Mutating a nanobody against a peptidase C39-like domain

The starting design is a 113-residue nanobody that meets its target, a peptidase C39-like domain-containing protein from the Terrabacteria group, with both its CDR loops and its framework. Every structure and binding effect described here is a model prediction, not an experimental finding.

Target sequence: MQPTQLAVNLIKQMPELPTGCEITAVTMMLQYAGQPVDKVTLAHEMPYDDSDWNKGFVGDPFTENGDSIYPPALVGLVTKYAGHAVDLSGKSITQLKQFLAEKQHPIVVWVGQFDGFATHALVMTGFDDQQIYYNDCWTGERTFMSTEGFEQIRLKKMKLAISY

Starting nanobody: QVQLQESGGGLVQAGGSLRLSCAASGNTSGLYLMGWYRQAPGKEREFVAAIFSNGYSYYADSVKGRFTISRDNAKNTVYLQMNSLKPEDTAVYYCASADPDYWGQGTQVTVSS

This is the structural model for those sequences.
Amino acid sequence: MQPTQLAVNLIKQMPELPTGCEITAVTMMLQYAGQPVDKVTLAHEMPYDDSDWNKGFVGDPFTENGDSIYPPALVGLVTKYAGHAVDLSGKSITQLKQFLAEKQHPIVVWVGQFDGFATHALVMTGFDDQQIYYNDCWTGERTFMSTEGFEQIRLKKMKLAISY
Amino acid sequence: QVQLQESGGGLVQAGGSLRLSCAASGNTSGLYLMGWYRQAPGKEREFVAAIFSNGYSYYADSVKGRFTISRDNAKNTVYLQMNSLKPEDTAVYYCASADPDYWGQGTQVTVSS
Repeated sequence: MQPTQLAVNLIKQMPELPTGCEITAVTMMLQYAGQPVDKVTLAHEMPYDDSDWNKGFVGDPFTENGDSIYPPALVGLVTKYAGHAVDLSGKSITQLKQFLAEKQHPIVVWVGQFDGFATHALVMTGFDDQQIYYNDCWTGERTFMSTEGFEQIRLKKMKLAISY
Repeated sequence: QVQLQESGGGLVQAGGSLRLSCAASGNTSGLYLMGWYRQAPGKEREFVAAIFSNGYSYYADSVKGRFTISRDNAKNTVYLQMNSLKPEDTAVYYCASADPDYWGQGTQVTVSS
């Protein structure tokens, strides 16, 4: 499988979105798709729900009191801007690498126990023979880790993932 | 606080079926995403299947078409129907929730040839 690295813009979630990692990650992906969107606009546009992460973001992402949002709730927003959404939940890392190489689209991935969060979202932007490249909206970094390490943090959130 | 209790494991011949249950008790509001993992001796824990509160489900490729996850929200119970079992399916099966992060104690499934 040929190495892939996508030039995805890096966007920090702070200061505006202390608990808005998912929507910030989606913003990076949609900017790569050519959409002139920003994280604050999308944080207002995404669905909200009182208690169900599958229906919308729970809590307030503009404060420290936000919880999270899951891919089913984001399908509509991603479809609105990208024309299509692809739920990649449960896919192996080999299948995600294949998707990146073939579609040339970044992937928003949920991870657990990472950056001090029980639930966090990263943008998978590429890979080589040994490593996964990603953007982290919390640390504000384009960086990488081993494929095995990336799978371990992804496994903690039941391999939730979305792209377009 | 939530407690997850698995049941339904056992010994079965290859090609057979088993149904695992995971009963959730305590403050079960907010169990949006639940699922099953498994761990064979000497191997890393692996993802098996997950189901959202609205019933949408997804699977690891190794079990797709053979296993079916379902849930009964009124009983706070998640099920894993395992058909066409293979010796490779032998493992301890753990029920879990993703957010909040709760785990059961596991139930053994052994598939003999």

Numbering runs sequentially along each chain, with no antibody scheme. The binder's Leu33, Tyr37, Phe47, Ala50, Tyr58 and Ala98 gather around Met158, a loop residue of the target. The binder's Tyr32 and Phe52 lie against the target's Ser51 to Asn54 loop, while Asp99 in CDR3 pairs with target Lys157. Each variant is built on the working design, meaning the best so far, and compared with it.

1. Under L33M/G35P, the interface is predicted to become much weaker. In CDR1, Leu33 packs against target Tyr70, Met158 and Leu160, and Gly35 just grazes Met158. The variant has no reliable pose. Methionine may fit less snugly, or proline may distort the backbone, but the two effects cannot be separated.

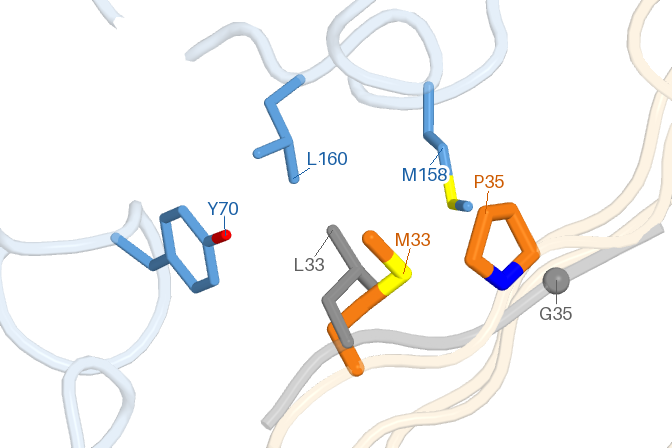
L33M/G35P overlaid on the earlier pose near target Tyr70, Met158 and Leu160, with old side chains gray, new ones orange and target residues blue. In every panel, a dashed line is a polar contact in that particular model; the discussion ignores those that don't recur across predictions.

2. Under A50V, modelled binding is far worse. Ala50 in CDR2 rests its methyl group on target Met158, and with valine there the binder cannot be placed with confidence. I suspect the space is too tight for a branched side chain, however hydrophobic.

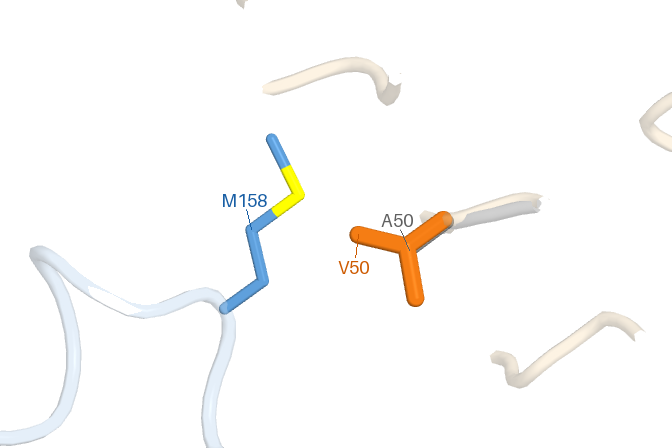
A50V overlaid on the earlier pose, beside target Met158.

3. The predicted affinity conferred by Y32W/A50I trails that of the working design by a wide margin. Tyr32 in CDR1 lies along target Ser51, Asp52 and Trp53 and hydrogen-bonds to the Ser51 backbone. No dependable pose survives the double change. Isoleucine could crowd target Met158 as valine seems to, so we learn little about tryptophan itself.

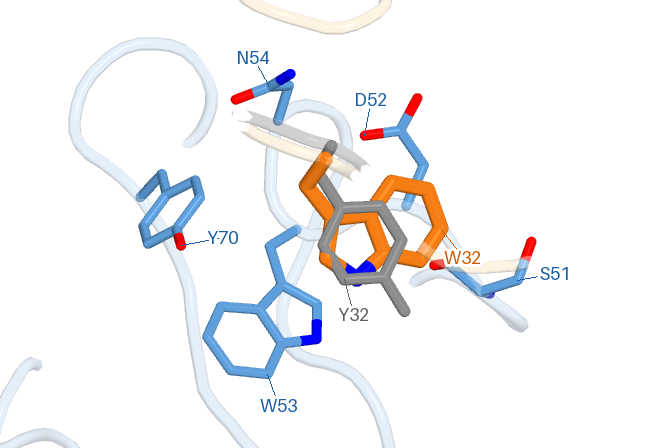
Y32W overlaid on the earlier pose, with target Ser51 to Asn54 and Tyr70.

4. Y56K is worth a look, because it improves predicted binding. Tyr56 in CDR2 only brushes target Asp87, whereas lysine forms a salt bridge with it. A long, positively charged side chain appears to suit this acidic spot better than a ring that hardly engages it. Y56K enters the working design.

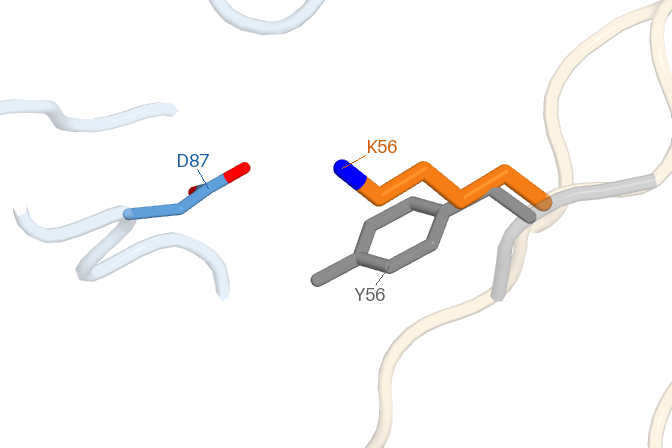
Y56K beside target Asp87.

5. Engineered into the working design, G35Q is expected to loosen binding greatly. Gly35 sits at the fringe of target Met158, and the glutamine variant finds no convincing pose. With this position now tested alone, the likely reading is that glycine leaves room that a larger side chain would obstruct.

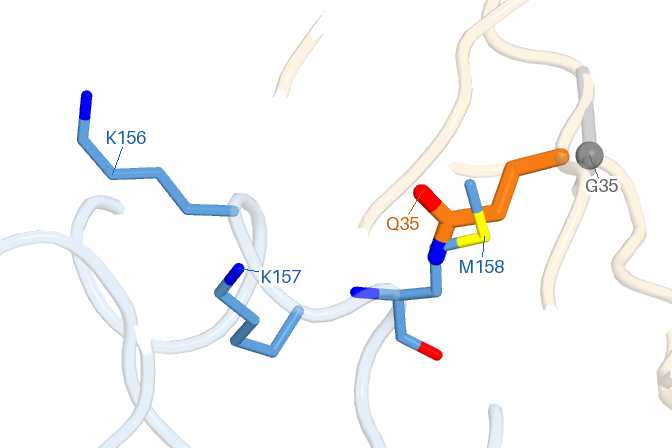
G35Q overlaid on the earlier pose, near target Lys156, Lys157 and Met158.

6. D99E yields a binder that, in the model, grips the target less firmly. Asp99 packs on target Trp53 and Lys157, hydrogen-bonds to Tyr70 and Thr119, and forms a salt bridge with Lys157. Glutamate keeps the salt bridge, the Thr119 bond and the Trp53 contact, but loses the Tyr70 bond and the packing on Lys157. The charge is unchanged, so the extra methylene probably carries the carboxylate past its best position.

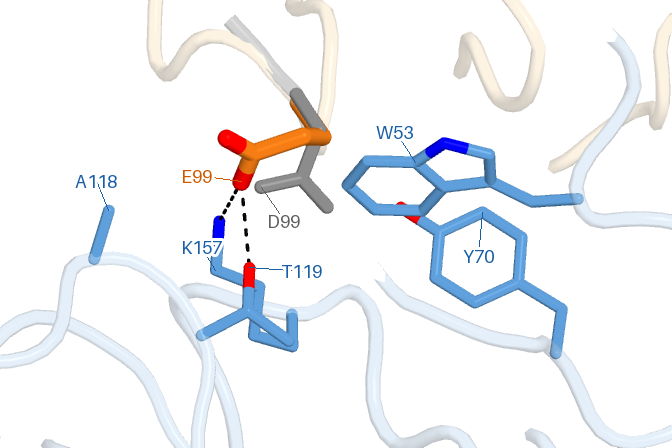
D99E among target Trp53, Tyr70, Thr119 and Lys157.

7. Under S97A, the computed interface becomes weaker. Serine and alanine at this CDR3 position both make only glancing contact with target Met158, so the contacts do not explain the loss. The hydroxyl may help to shape the binder's own loop.

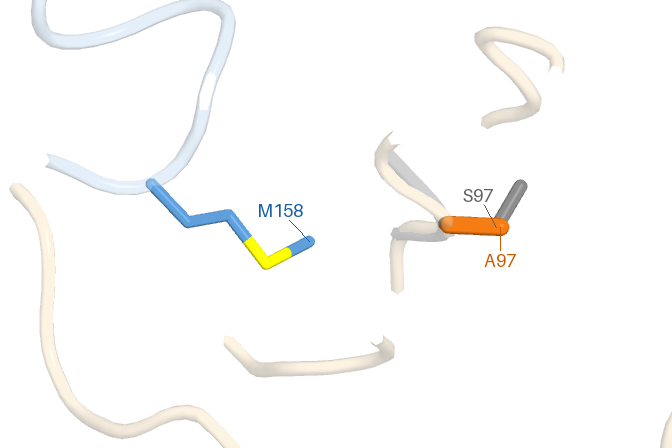
S97A near target Met158.

8. Under S97G, predicted binding is much worse. The marginal contact with target Met158 remains, but elsewhere the binder's Lys56 loses its salt bridge to target Asp87. Glycine may make CDR3 more flexible and let the whole binder shift. That would fit a structural role for serine, with alanine a partial substitute.

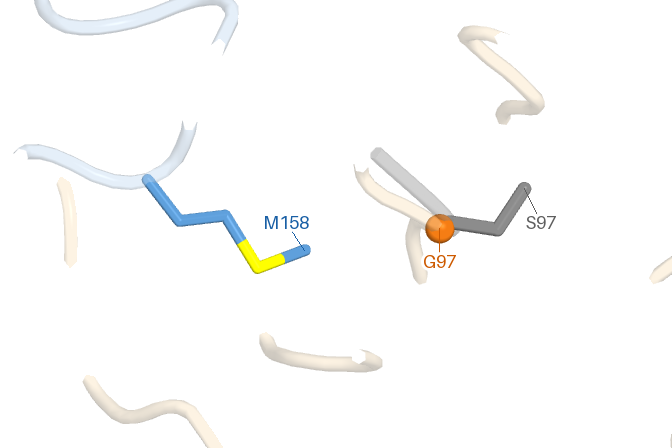
S97G near target Met158.

9. The modelled affinity conferred by A50V, now in the presence of Lys56, falls far below that of the working design. Replacing the alanine that touches target Met158 again leaves no trustworthy pose. The added salt bridge apparently cannot compensate for crowding here.

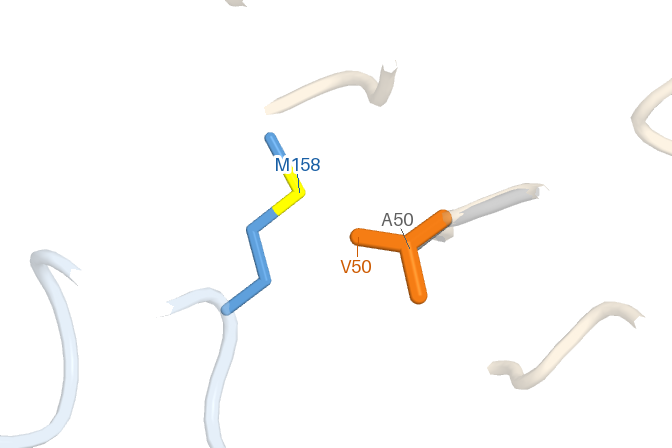
A50V and target Met158, with the variant laid onto the earlier pose.

10. Y58L deserves a look, because it severely impairs predicted binding. Tyr58 in CDR2 spreads across target Ser89, Gly90, Met158 and Leu160 and hydrogen-bonds to the Met158 backbone. The leucine variant has no well-defined pose. Leucine is hydrophobic, but it lacks the flat ring and the hydroxyl, and either may be needed.

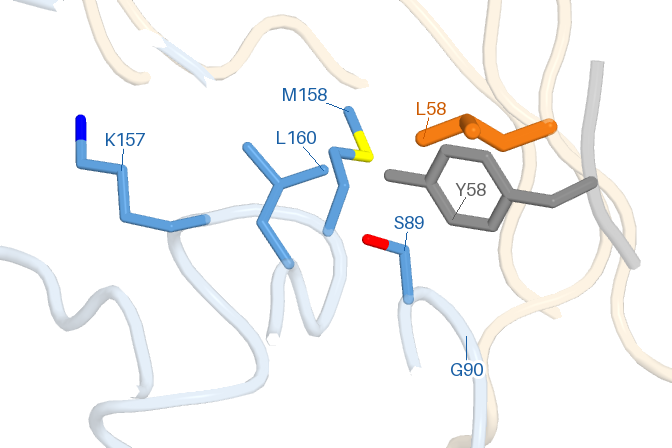
Y58L with target Ser89, Gly90, Met158 and Leu160.

11. Introduced into the working design, Y32K loosens modelled binding sharply. Lysine keeps the packing on target Trp53 but gives up tyrosine's contacts with Ser51 and Asp52, including the backbone hydrogen bond. The binder's Ala98 also loses its backbone bond to target Lys157. No salt bridge forms with target Asp52, so the new charge may simply go unsatisfied.

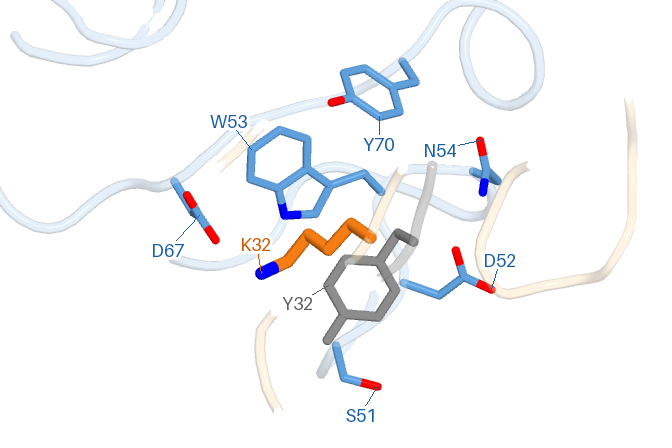
Y32K with target Ser51 to Asn54, Asp67 and Tyr70.

12. G35V/D99L yields a binder predicted to hold the target far less firmly, and its pose is uncertain. Valine adds bulk at the glycine beside target Met158, while leucine cannot make aspartate's polar bonds to target Tyr70, Thr119 and Lys157. Both positions have proved sensitive on their own, so either mutation could be responsible.

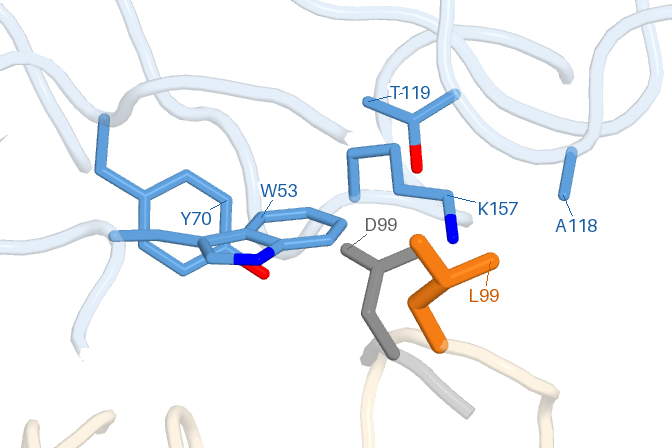
D99L overlaid on the earlier pose, among target Trp53, Tyr70, Thr119 and Lys157.

13. Under Y32M, the interface is expected to become stronger. Methionine gives up tyrosine's packing and hydrogen bond at target Ser51 but stays against Asp52 and Trp53. That bond is therefore dispensable, and its loss alone is unlikely to explain the lysine result. The contacts show no obvious gain, though a flexible, uncharged side chain may settle more comfortably against the target's tryptophan. Y32M joins Y56K in the working design.

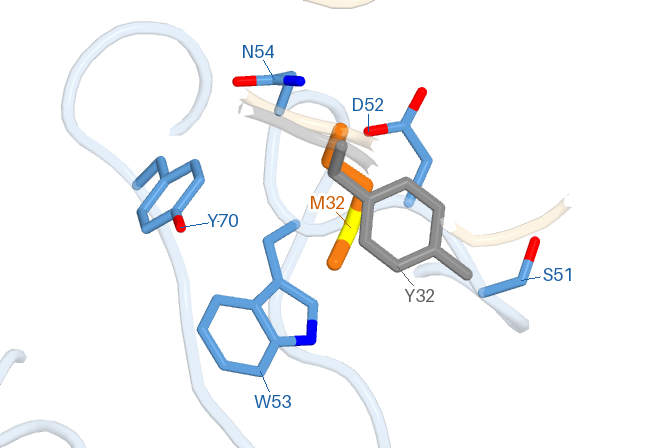
Y32M with target Ser51 to Asn54 and Tyr70.

14. Under L33N/S53D, computed binding is far worse, and no pose stands out. Asparagine puts a polar amide where leucine meets target Tyr70, Met158 and Leu160. In CDR2, Ser53 lightly touches target Asp52 and Asn54, so aspartate there would bring like charges together. Both are plausible penalties, but neither is tested alone.

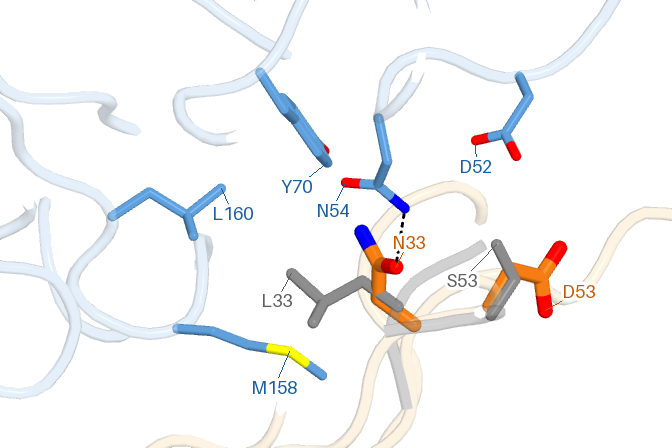
L33N/S53D with target Asp52, Asn54, Tyr70, Met158 and Leu160.

15. The predicted affinity conferred by Y58S lags far behind that of the working design. Serine only skims target Ser89 and Gly90, losing tyrosine's hold on Met158 and Leu160. The binder's Ala98 leaves target Lys157 and Met158 and makes a backbone hydrogen bond to Tyr70. Its Glu44 gains a hydrogen bond to target Gln152, and its Asp101 a salt bridge to Lys157, but these do not make up the difference. A hydroxyl without the ring's reach and surface seems insufficient.

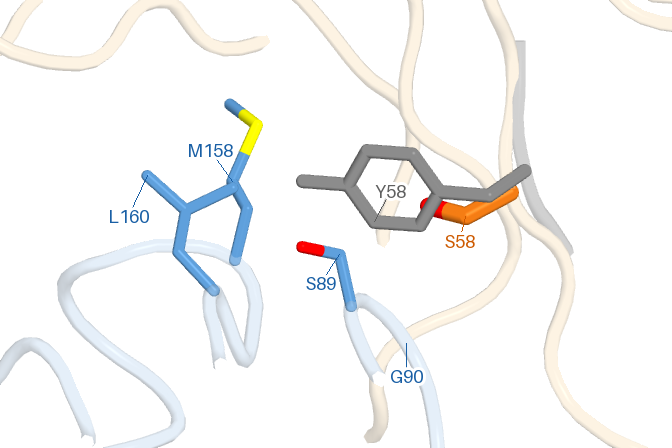
Y58S with target Ser89, Gly90, Met158 and Leu160.

16. Y59N/D99Q is worth examining, because it greatly impairs modelled binding. Position 59 in CDR2 grazes target Gly90 both before and after. Gln99 keeps the packing on target Trp53 but loses the Lys157 salt bridge and the hydrogen bonds to Tyr70 and Thr119. That makes the missing carboxylate the likelier cause, although Y59N may contribute.

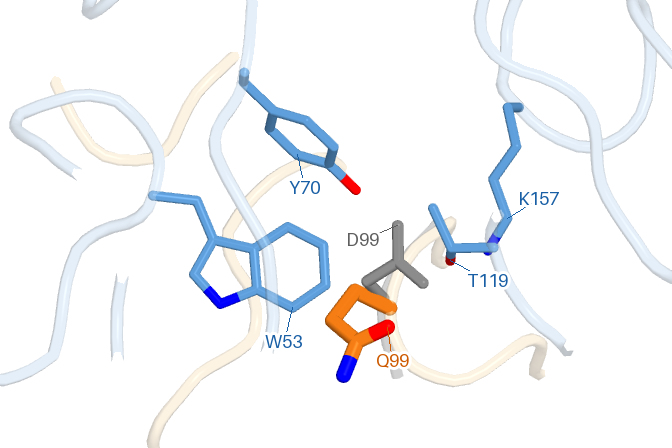
D99Q among target Trp53, Tyr70, Thr119 and Lys157.

17. Engineered into the working design, M34W/F52L tightens predicted binding. Trp34 in CDR1, like the methionine before it, scarcely touches target Met158. Leu52 in CDR2 retains phenylalanine's packing on target Asn54 and Pro72 but withdraws from Tyr70 and Leu160, and the binder's Met32 now reaches Tyr70. In CDR3, Asp101 gains a salt bridge to target Lys157, while Ala98 lets go of Lys157 and Met158. Those CDR3 changes also accompany Y58S, so they do not guarantee a gain. The smaller leucine may allow repacking, or tryptophan may brace CDR1 from within. Neither can be credited alone, and both are carried forward.

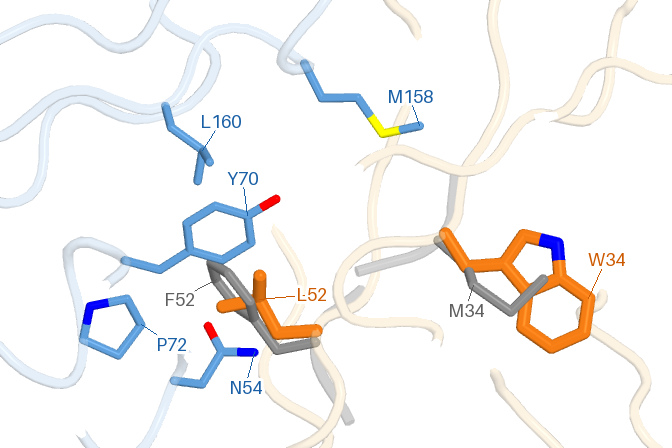
M34W/F52L with target Asn54, Tyr70, Pro72, Met158 and Leu160.

18. Y58S/D99S yields a binder expected to grip the target much less firmly. It removes the ring that covers target Ser89, Gly90 and Leu160 and bonds to the Met158 backbone, along with the carboxylate held by Tyr70, Thr119 and Lys157. No credible pose remains. Y58S is already costly alone, so the share due to D99S is unknown.

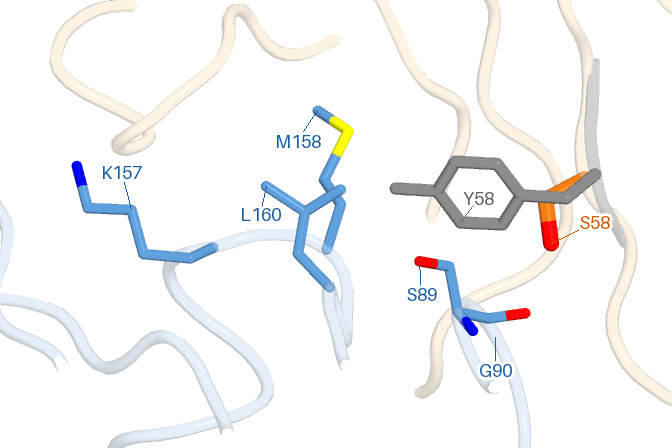
Y58S overlaid on the earlier pose, with target Ser89, Gly90, Lys157, Met158 and Leu160.

The best design overall is variant 17, which carries Y32M/M34W/F52L/Y56K. It is predicted to bind far better than the starting nanobody, and its interface is modelled with confidence.

Final sequence: QVQLQESGGGLVQAGGSLRLSCAASGNTSGLMLWGWYRQAPGKEREFVAAILSNGKSYYADSVKGRFTISRDNAKNTVYLQMNSLKPEDTAVYYCASADPDYWGQGTQVTVSS

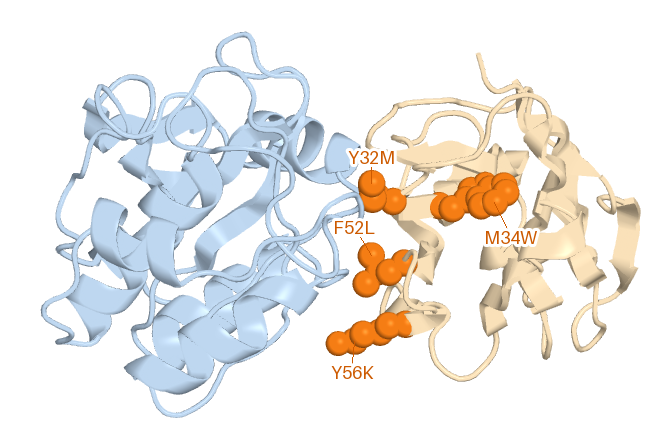
The final complex, with the target pale blue, the binder pale orange and the side chains that differ from the start as orange spheres.

The predictions favor a close hydrophobic fit around target Met158 and Leu160. On the binder, that means tyrosine at 58 for its ring and hydrogen bond, a small alanine at 50, glycine at 35, and probably leucine at 33, which is only changed in combination. Framework Tyr37 and Phe47 complete this surface, though neither is tested.

They also favor accurately placed charges: aspartate at binder position 99 for target Tyr70, Thr119 and Lys157, and lysine at 56 for target Asp87. Against target Trp53, flexible, neutral methionine does best among the residues tried at 32. Leu52 and Trp34 are supported as a pair, and Ser97 is worth keeping despite its slight contact.

The changes to avoid, by these predictions, are added bulk at binder positions 35 or 50, loss of the ring at 58, lysine at 32, a smaller residue at 97, and a longer or uncharged side chain at 99.